# Tuning a minibinder against bacteriohemerythrin

The target is bacteriohemerythrin from Zoogloeaceae.

Target sequence: MDKPAPLVWNDSLITGVPEIDAQHQILVHTLNEAGDRLSRGASVEDYEAISRELLSYALYHFETEEALMQEYGYEHSEAHDAHRHQAEHRGFTQQVIAVREQLKAGILTPPESLMAFLNDWLLRHIMLTDKRLAAFILARRSRAPGIG

Starting binder: GSAAEKELMEFLGERRPEPMARRIIRYFFAYLRTNDPIEWKEAYYAVVVNVEEFQLKHKSISEKTLKKLLSLLEEDYERRVREAEEAARR

Modelled complex:
């Protein structure tokens, strides 16, 4: 069986919002470390640490994006896009919780399936959803009459 | 509020909370404010994973309040899970 290919950070993932981009790089690193750990043996302890680290950092990252939505009025200007974005955050959170609940029941999600889901989710979320928020933010940052 | 809520507020009032501690408190209040099983389950896990990360990062800090908060949270979570399972069997 082939192990999942690691994520490759590249310029196409850059949103242009520095705080989002920095956190995306950390998420890519986190997922790649998770894949490496699971390829070396998928113990209960590995699943616990991976799901904990990922959920904790993802929640922090989602808070950053949602605070930016509020700061720039995204929820008012682009309500449909804002709700869809927040729903994607909740959906990811629920999937990682499901991994932890299965673990409590003694069920280990197959490593390939878990990493395929996580990698695909992150790439799609960045490319389709985070970039939309970032474009909105950048348009508003460039219009501010910015002299203090 | 509950005993856990009071103790957490005392922890806040005695210290300048770190950003992670502030997030834990927000998630705990989110747990308390909702009766939606999807929402309180999400909030429960948000509290748990962040307390665990906080404890690993800050081993030298007294964690008595966080341990008590976790104990109360776990007890209430088990009650809510049991009640939700009983409701689903109807």
């Amino acid at each position: 069986m082939d192990k999942p290919a690691p994520l490759v950070w590249n310029d196409s993932l850059i949103t242009g919002v520095p705080e989002i981009d920095a956190q995306h790089q950390i998420l890519v690193h986190t997922l790649n470390e998770a894949g490496d750990r699971l390829s070396r043996g998928a113990s209960v302890e590995d699943y616990e640490a991976i799901s904990r680290e990922l959920l904790s950092y993802a929640l922090y990252h989602f808070e950053t994006e949602e605070a930016l939505m509020q700061e720039y009025g995204y929820e008012h200007s682009e309500a449909h896009d804002a709700h869809r974005h927040q729903a994607e955050h909740r959906g990811f959170t629920q999937q990682v919780i499901a991994v932890r609940e299965q673990l409590k029941a003694g069920i280990l999600t197959p490593p390939e399936s878990l990493m395929a889901f996580l990698n695909d989710w992150l790439l799609r979320h960045i490319m389709l959803t985070d970039k939309r928020l970032a474009a909105f933010i950048l348009a508003r940052r460039s219009r501010a009459p910015g002299i203090g | 509020g509950s005993a856990a809520e009071k103790e957490l507020m005392e922890f806040l009032g005695e210290r300048r909370p770190e950003p992670m501690a502030r997030r834990i408190i927000r998630y705990f209040f989110a747990y308390l404010r909702t009766n939606d099983p999807i929402e309180w389950k999400e909030a429960y896990y948000a509290v748990v994973v962040n307390v665990e990360e906080f404890q690993l990062k800050h081993k030298s800090i007294s964690e008595k309040t966080l341990k008590k908060l976790l104990s109360l949270l776990e007890e209430d979570y088990e009650r809510r899970v049991r009640e939700a399972e009983e409701a689903a069997r109807r």

All structures and binding effects here are computed predictions, not experimental measurements.

## Mutant 1: E42P

The binder's E42, in helix 3, formed a salt bridge with target R90, hydrogen-bonded to Q94 and leaned on I97. E42P was predicted to be strongly affinity-lowering.

No reliable complex emerged. Proline removes the charge and disrupts helical hydrogen bonding, and either could have been responsible. The starting design remained the template for further substitutions.

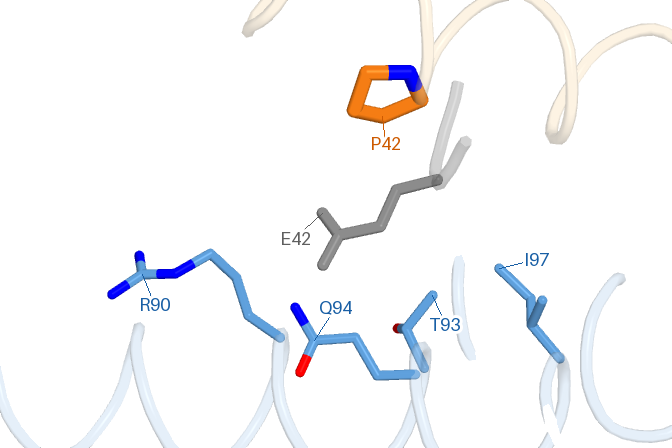
E42P beside target R90, Q94 and I97, with the old side chain gray, the new one orange and target residues blue. The close-ups each come from a single predicted structure, whose polar contacts are dashed; a bond that most other predictions lack is treated as absent in the text.

## Mutant 2: V49L and E53F

In helix 3, V49 nestled among target R52, L55, S56 and R100. The binder's E53 paired with R52, despite lying near the target's own E53. One would expect this mutant to bind much more weakly than the template.

Its placement was uncertain, and it was dropped. Leucine may have crowded a snug site, or phenylalanine may have cost a useful salt bridge.

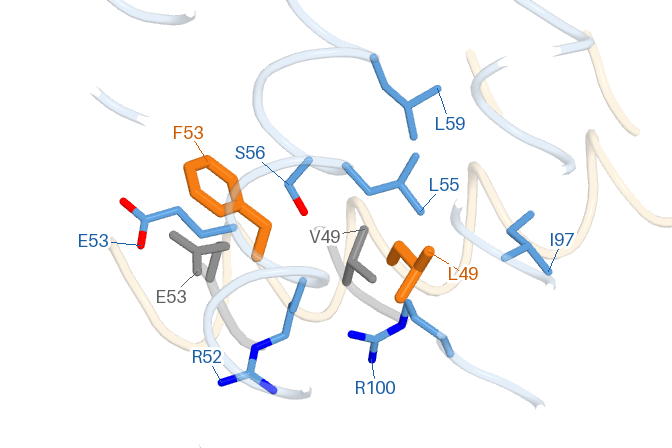
V49L and E53F with target R52, E53, L55, S56 and R100.

## Mutant 3: R23K

R23, in helix 2, lay against target Y60, formed a salt bridge with E63 and hydrogen-bonded to the backbone of S56. Versus the template, R23K was predicted to bind better.

Lysine only grazed Y60. Elsewhere, binder I38 gained packing with Q94, and E42 with L59 and R90, while the K41–E101 salt bridge and two hydrogen bonds disappeared. These mixed changes did not clearly explain the gain. R23K became the template.

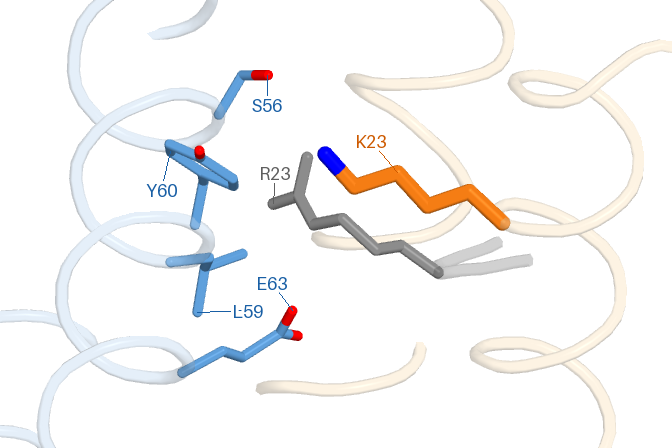
R23K near target S56, Y60 and E63.

## Mutant 4: E52D

The binder's E52, in helix 3, rested on target R52 and formed salt bridges with both R52 and R100. My read on the E52D prediction: probably a large loss in affinity.

The mutant found no dependable binding position and was discarded. Aspartate keeps the charge but is one carbon shorter, so reach may matter here.

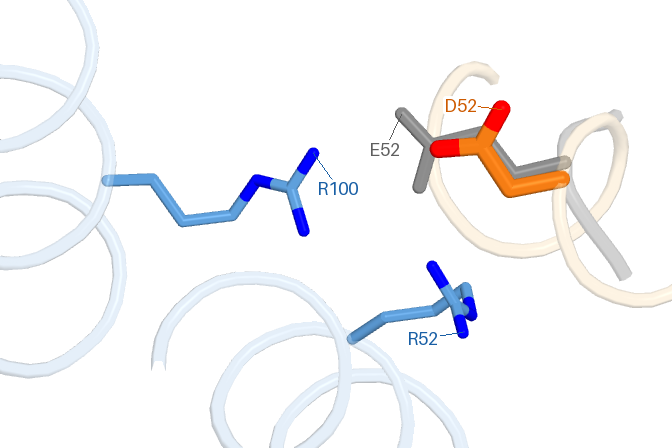
E52D laid onto the template's pose, with target R52 and R100.

## Mutant 5: E42Q and Y77R

Binder E42 now touched target L59, R90 and T93, with a salt bridge to R90. Y77, in helix 4, hydrogen-bonded to target E101. After both substitutions, predicted affinity was far lower.

The complex could not be modelled with confidence, and the template stayed. Neutralizing E42 was a plausible cause, but Y77R could have contributed too.

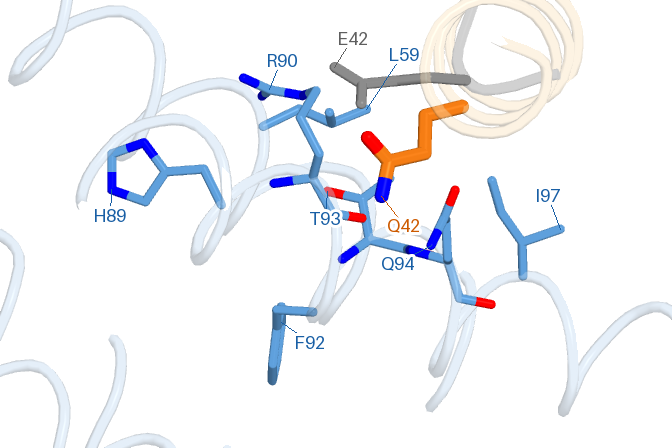
E42Q laid onto the template's pose, near target L59, R90 and T93.

## Mutant 6: L56Y

Binder L56, in helix 3, only brushed target R52. Set against the template, L56Y was a much weaker binder in the prediction.

With no credible pose, it was left behind. The slight original contact explained little, though the larger ring may have fitted poorly.

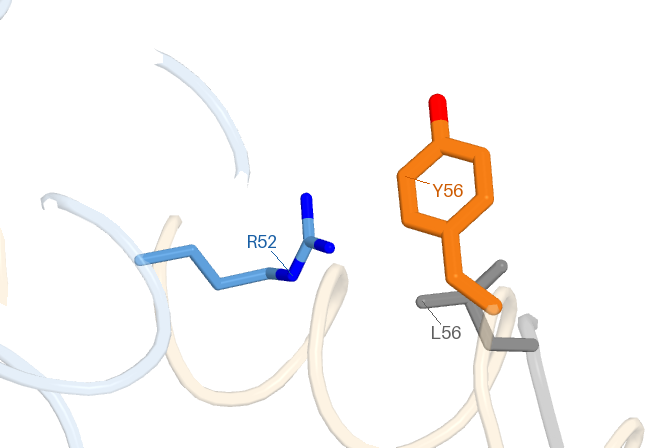
L56Y laid onto the template's pose, beside target R52.

## Mutant 7: I38E and V51I

Both positions lie in the binder's helix 3, where I38 packed against target Q94 and V51 had no lasting target contact. The pair was predicted to be affinity-enhancing.

E38 scarcely met Q94, and I51 made no steady contact. The salt bridge to target R52 passed from binder E52 to binder E53, which lost a hydrogen bond to S56. Neither substitution could be credited alone, and both entered the template.

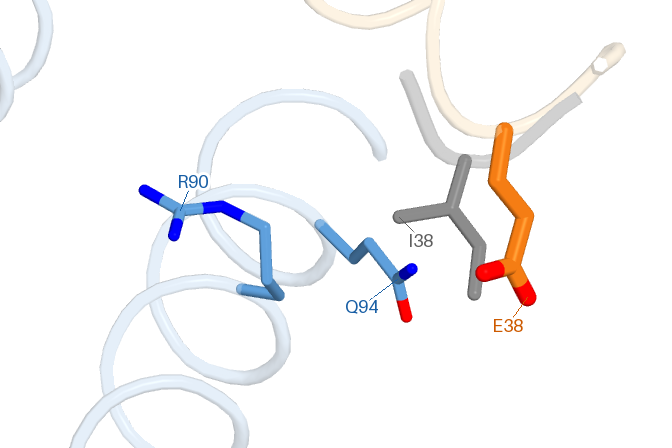
I38E near target R90 and Q94.

## Mutant 8: Y27H and Y45E

Y27, in helix 2, touched and hydrogen-bonded to target E63. Y45, in helix 3, lay across target I97, R100 and E101, hydrogen-bonding to the last. One would expect this mutant to bind far less tightly than the template.

It had no trustworthy pose and was set aside. Two tyrosines had changed at once, leaving their separate roles unclear.

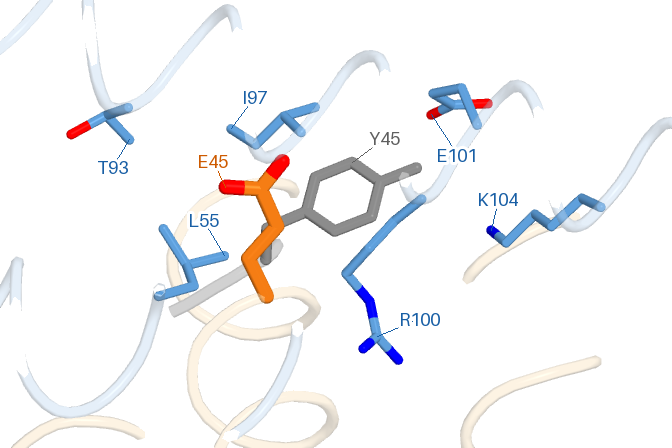
Y45E, from the double mutant laid onto the template's pose, with target I97, R100 and E101.

## Mutant 9: Y45E

Here Y45 alone was replaced, removing the ring that covered target I97, R100 and E101. Versus the template, Y45E bound far worse in the model.

Again no convincing complex formed, so this substitution was damaging even without Y27H. Glutamate probably covered I97 poorly and put negative charge near E101. The template kept tyrosine.

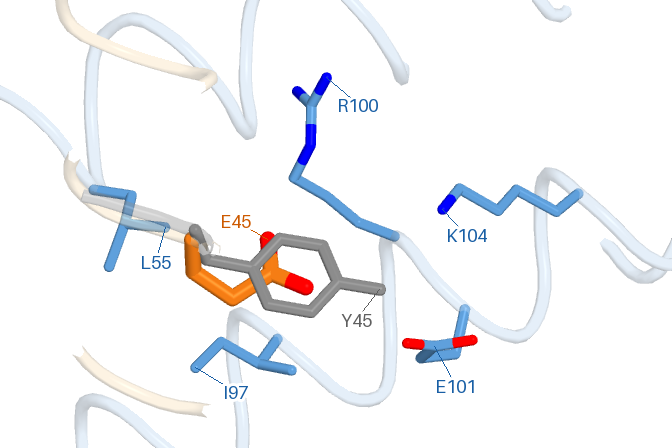
Y45E alone, laid onto the template's pose, with target I97, R100 and E101.

## Mutant 10: N50D

Binder N50, in helix 3, made only glancing contact with target S56. My read on the N50D prediction: probably a loss in affinity.

Aspartate did hydrogen-bond to S56, but that bond may not have repaid the cost of partly shielding a charge from water. N50 stayed.

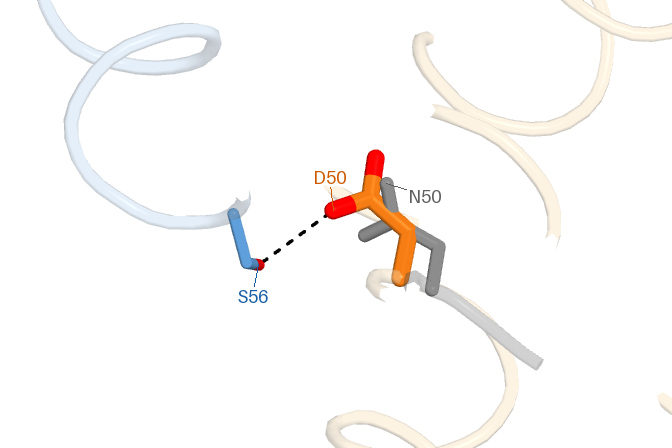
N50D beside target S56.

## Mutant 11: K23R

The template's K23 barely reached target Y60 and E63. After K23R restored the original residue, predicted affinity was far higher.

Arginine packed against Y60 and rebuilt the E63 salt bridge, while binder E42 regained contact with I97. Its flat, charged tip plausibly suits an aromatic ring beside an acid. Yet the opposite swap had helped in mutant 3, before I38E and V51I, so the preference may depend on the surrounding sequence. This became the template.

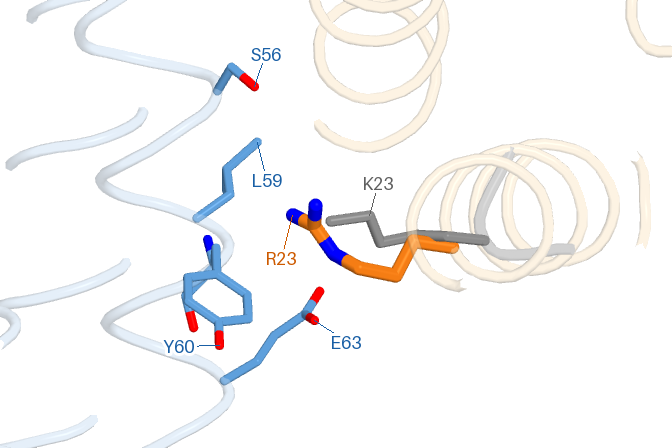
K23R near target Y60 and E63.

## Mutant 12: E38I

Binder E38 only skimmed target Q94. Set against the template, the reversion E38I was predicted to be a roughly equivalent binder.

Isoleucine touched Q94 just as lightly, and binder K41 gained packing with I97. Position 38 seemed tolerant of either residue in this background. E38 was retained.

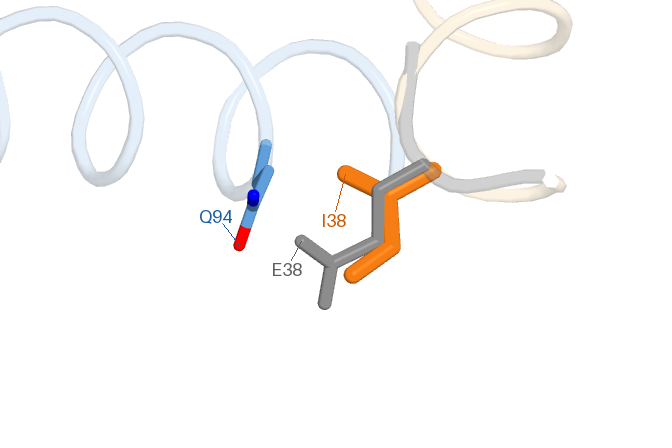
E38I beside target Q94.

## Mutant 13: K41Y and Y45W

In the binder's helix 3, K41 lightly touched target I97, while Y45 covered I97, R100 and E101 and hydrogen-bonded to E101. The pair was predicted to be strongly affinity-lowering.

No well-defined pose appeared, and the template stood. Two larger side chains a helical turn apart may have overfilled this patch, though neither was tested alone.

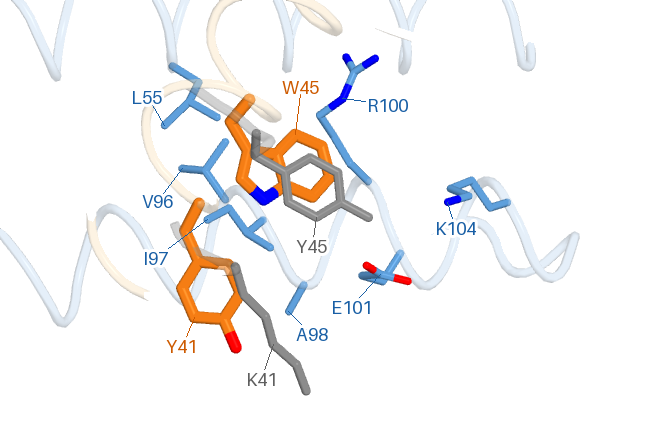
K41Y and Y45W laid onto the template's pose, with target I97, R100 and E101.

## Mutant 14: F29D and W40R

Neither F29, in the binder's helix 2, nor W40, in helix 3, touched the target consistently. One would expect this mutant to bind more tightly than the template.

The new residues made no steady target contact either. However, binder K41 gained packing with I97 and a salt bridge to E101, and E42 traded contact with T93 for Q94. The effect was presumably indirect, perhaps through helix positioning. Both substitutions were carried forward.

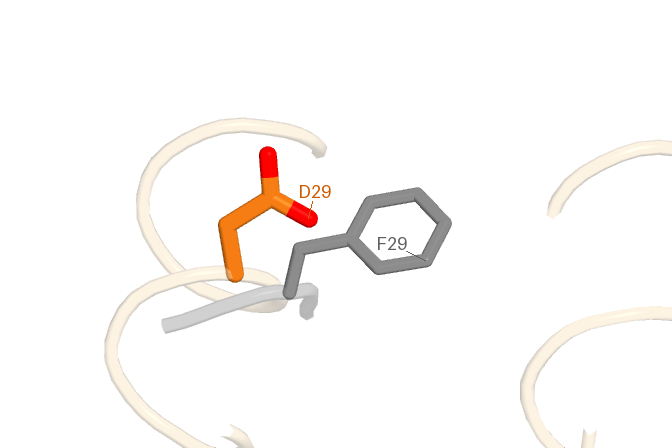
F29D, with no target residue close enough to draw.

## Mutant 15: R23V and E52D

Binder R23 packed against target Y60 and E63, forming a salt bridge with the latter. Binder E52 rested on target R52 and paired with R100. Versus the template, the mutant was predicted to bind far worse.

Valine lost steady contact with the target. D52 still touched R52 but lost the R100 salt bridge and sat near the like-charged target E48. Binder K41 also left I97. Both substitutions probably hurt, consistent with mutants 4 and 11, and neither was kept.

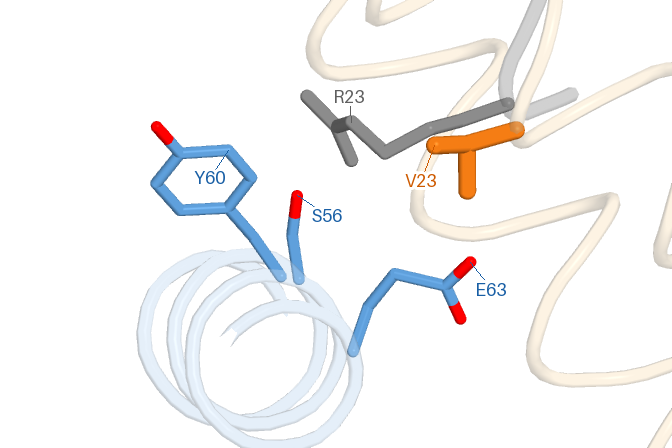
R23V near target S56, Y60 and E63.

## Mutant 16: E63P

The binder's own E63, in helix 4, had no persistent target contact. My read on the E63P prediction: probably no real difference in affinity.

Proline likewise made no steady contact, which may explain why it was tolerated. The template was unchanged.

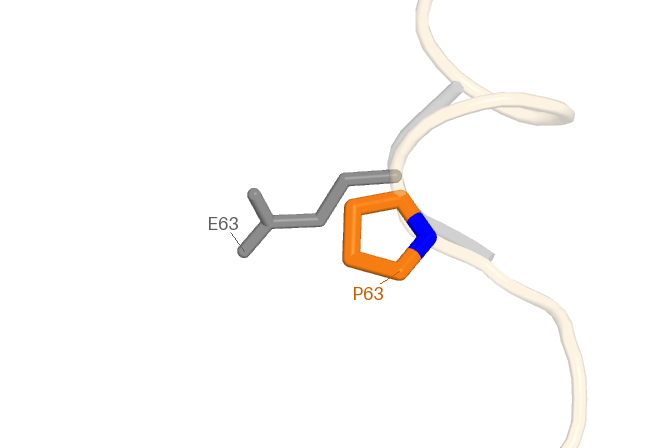
Binder E63P, with no target residue close enough to draw.

## What the target favors

The best design was mutant 14, carrying F29D, I38E, W40R and V51I relative to the start. It had a confidently modelled interface and was predicted to bind far better than the starting binder.

Final binder: GSAAEKELMEFLGERRPEPMARRIIRYFDAYLRTNDPEERKEAYYAVVVNIEEFQLKHKSISEKTLKKLLSLLEEDYERRVREAEEAARR

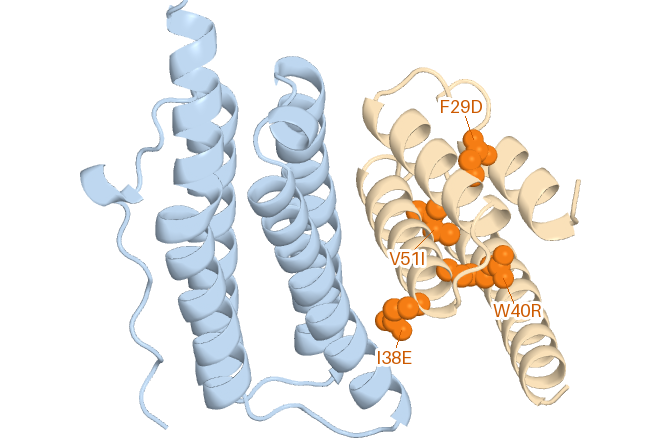
The final complex, with the target pale blue, the binder pale orange and side chains that differ from the start as orange spheres.

The predictions favor a binder that meets this helical surface with a compact core and long, complementary charges around it. In helix 3, that means tyrosine at 45 across target I97, R100 and E101, and valine at 49 among R52, L55, S56 and R100. Glutamates at 52 and 53 pair with target R100 and R52. E42 sits against Q94 and I97, K41 pairs with E101, and neutral N50 hydrogen-bonds to S56.

In helix 2, the final background favors arginine at 23, against target Y60 and E63, with R26 also pairing with E63. From helix 4, E74 reaches target K104.

The predictions argue against proline at 42, glutamate at 45, aspartate at 50 or 52, and tyrosine at 56. Added bulk at 41, 45 and 49 also looks risky, although it was tried only in double mutants. All four retained substitutions lay at the edge of the interface or outside it, so the predictions favor preserving the central contacts and exploring around them.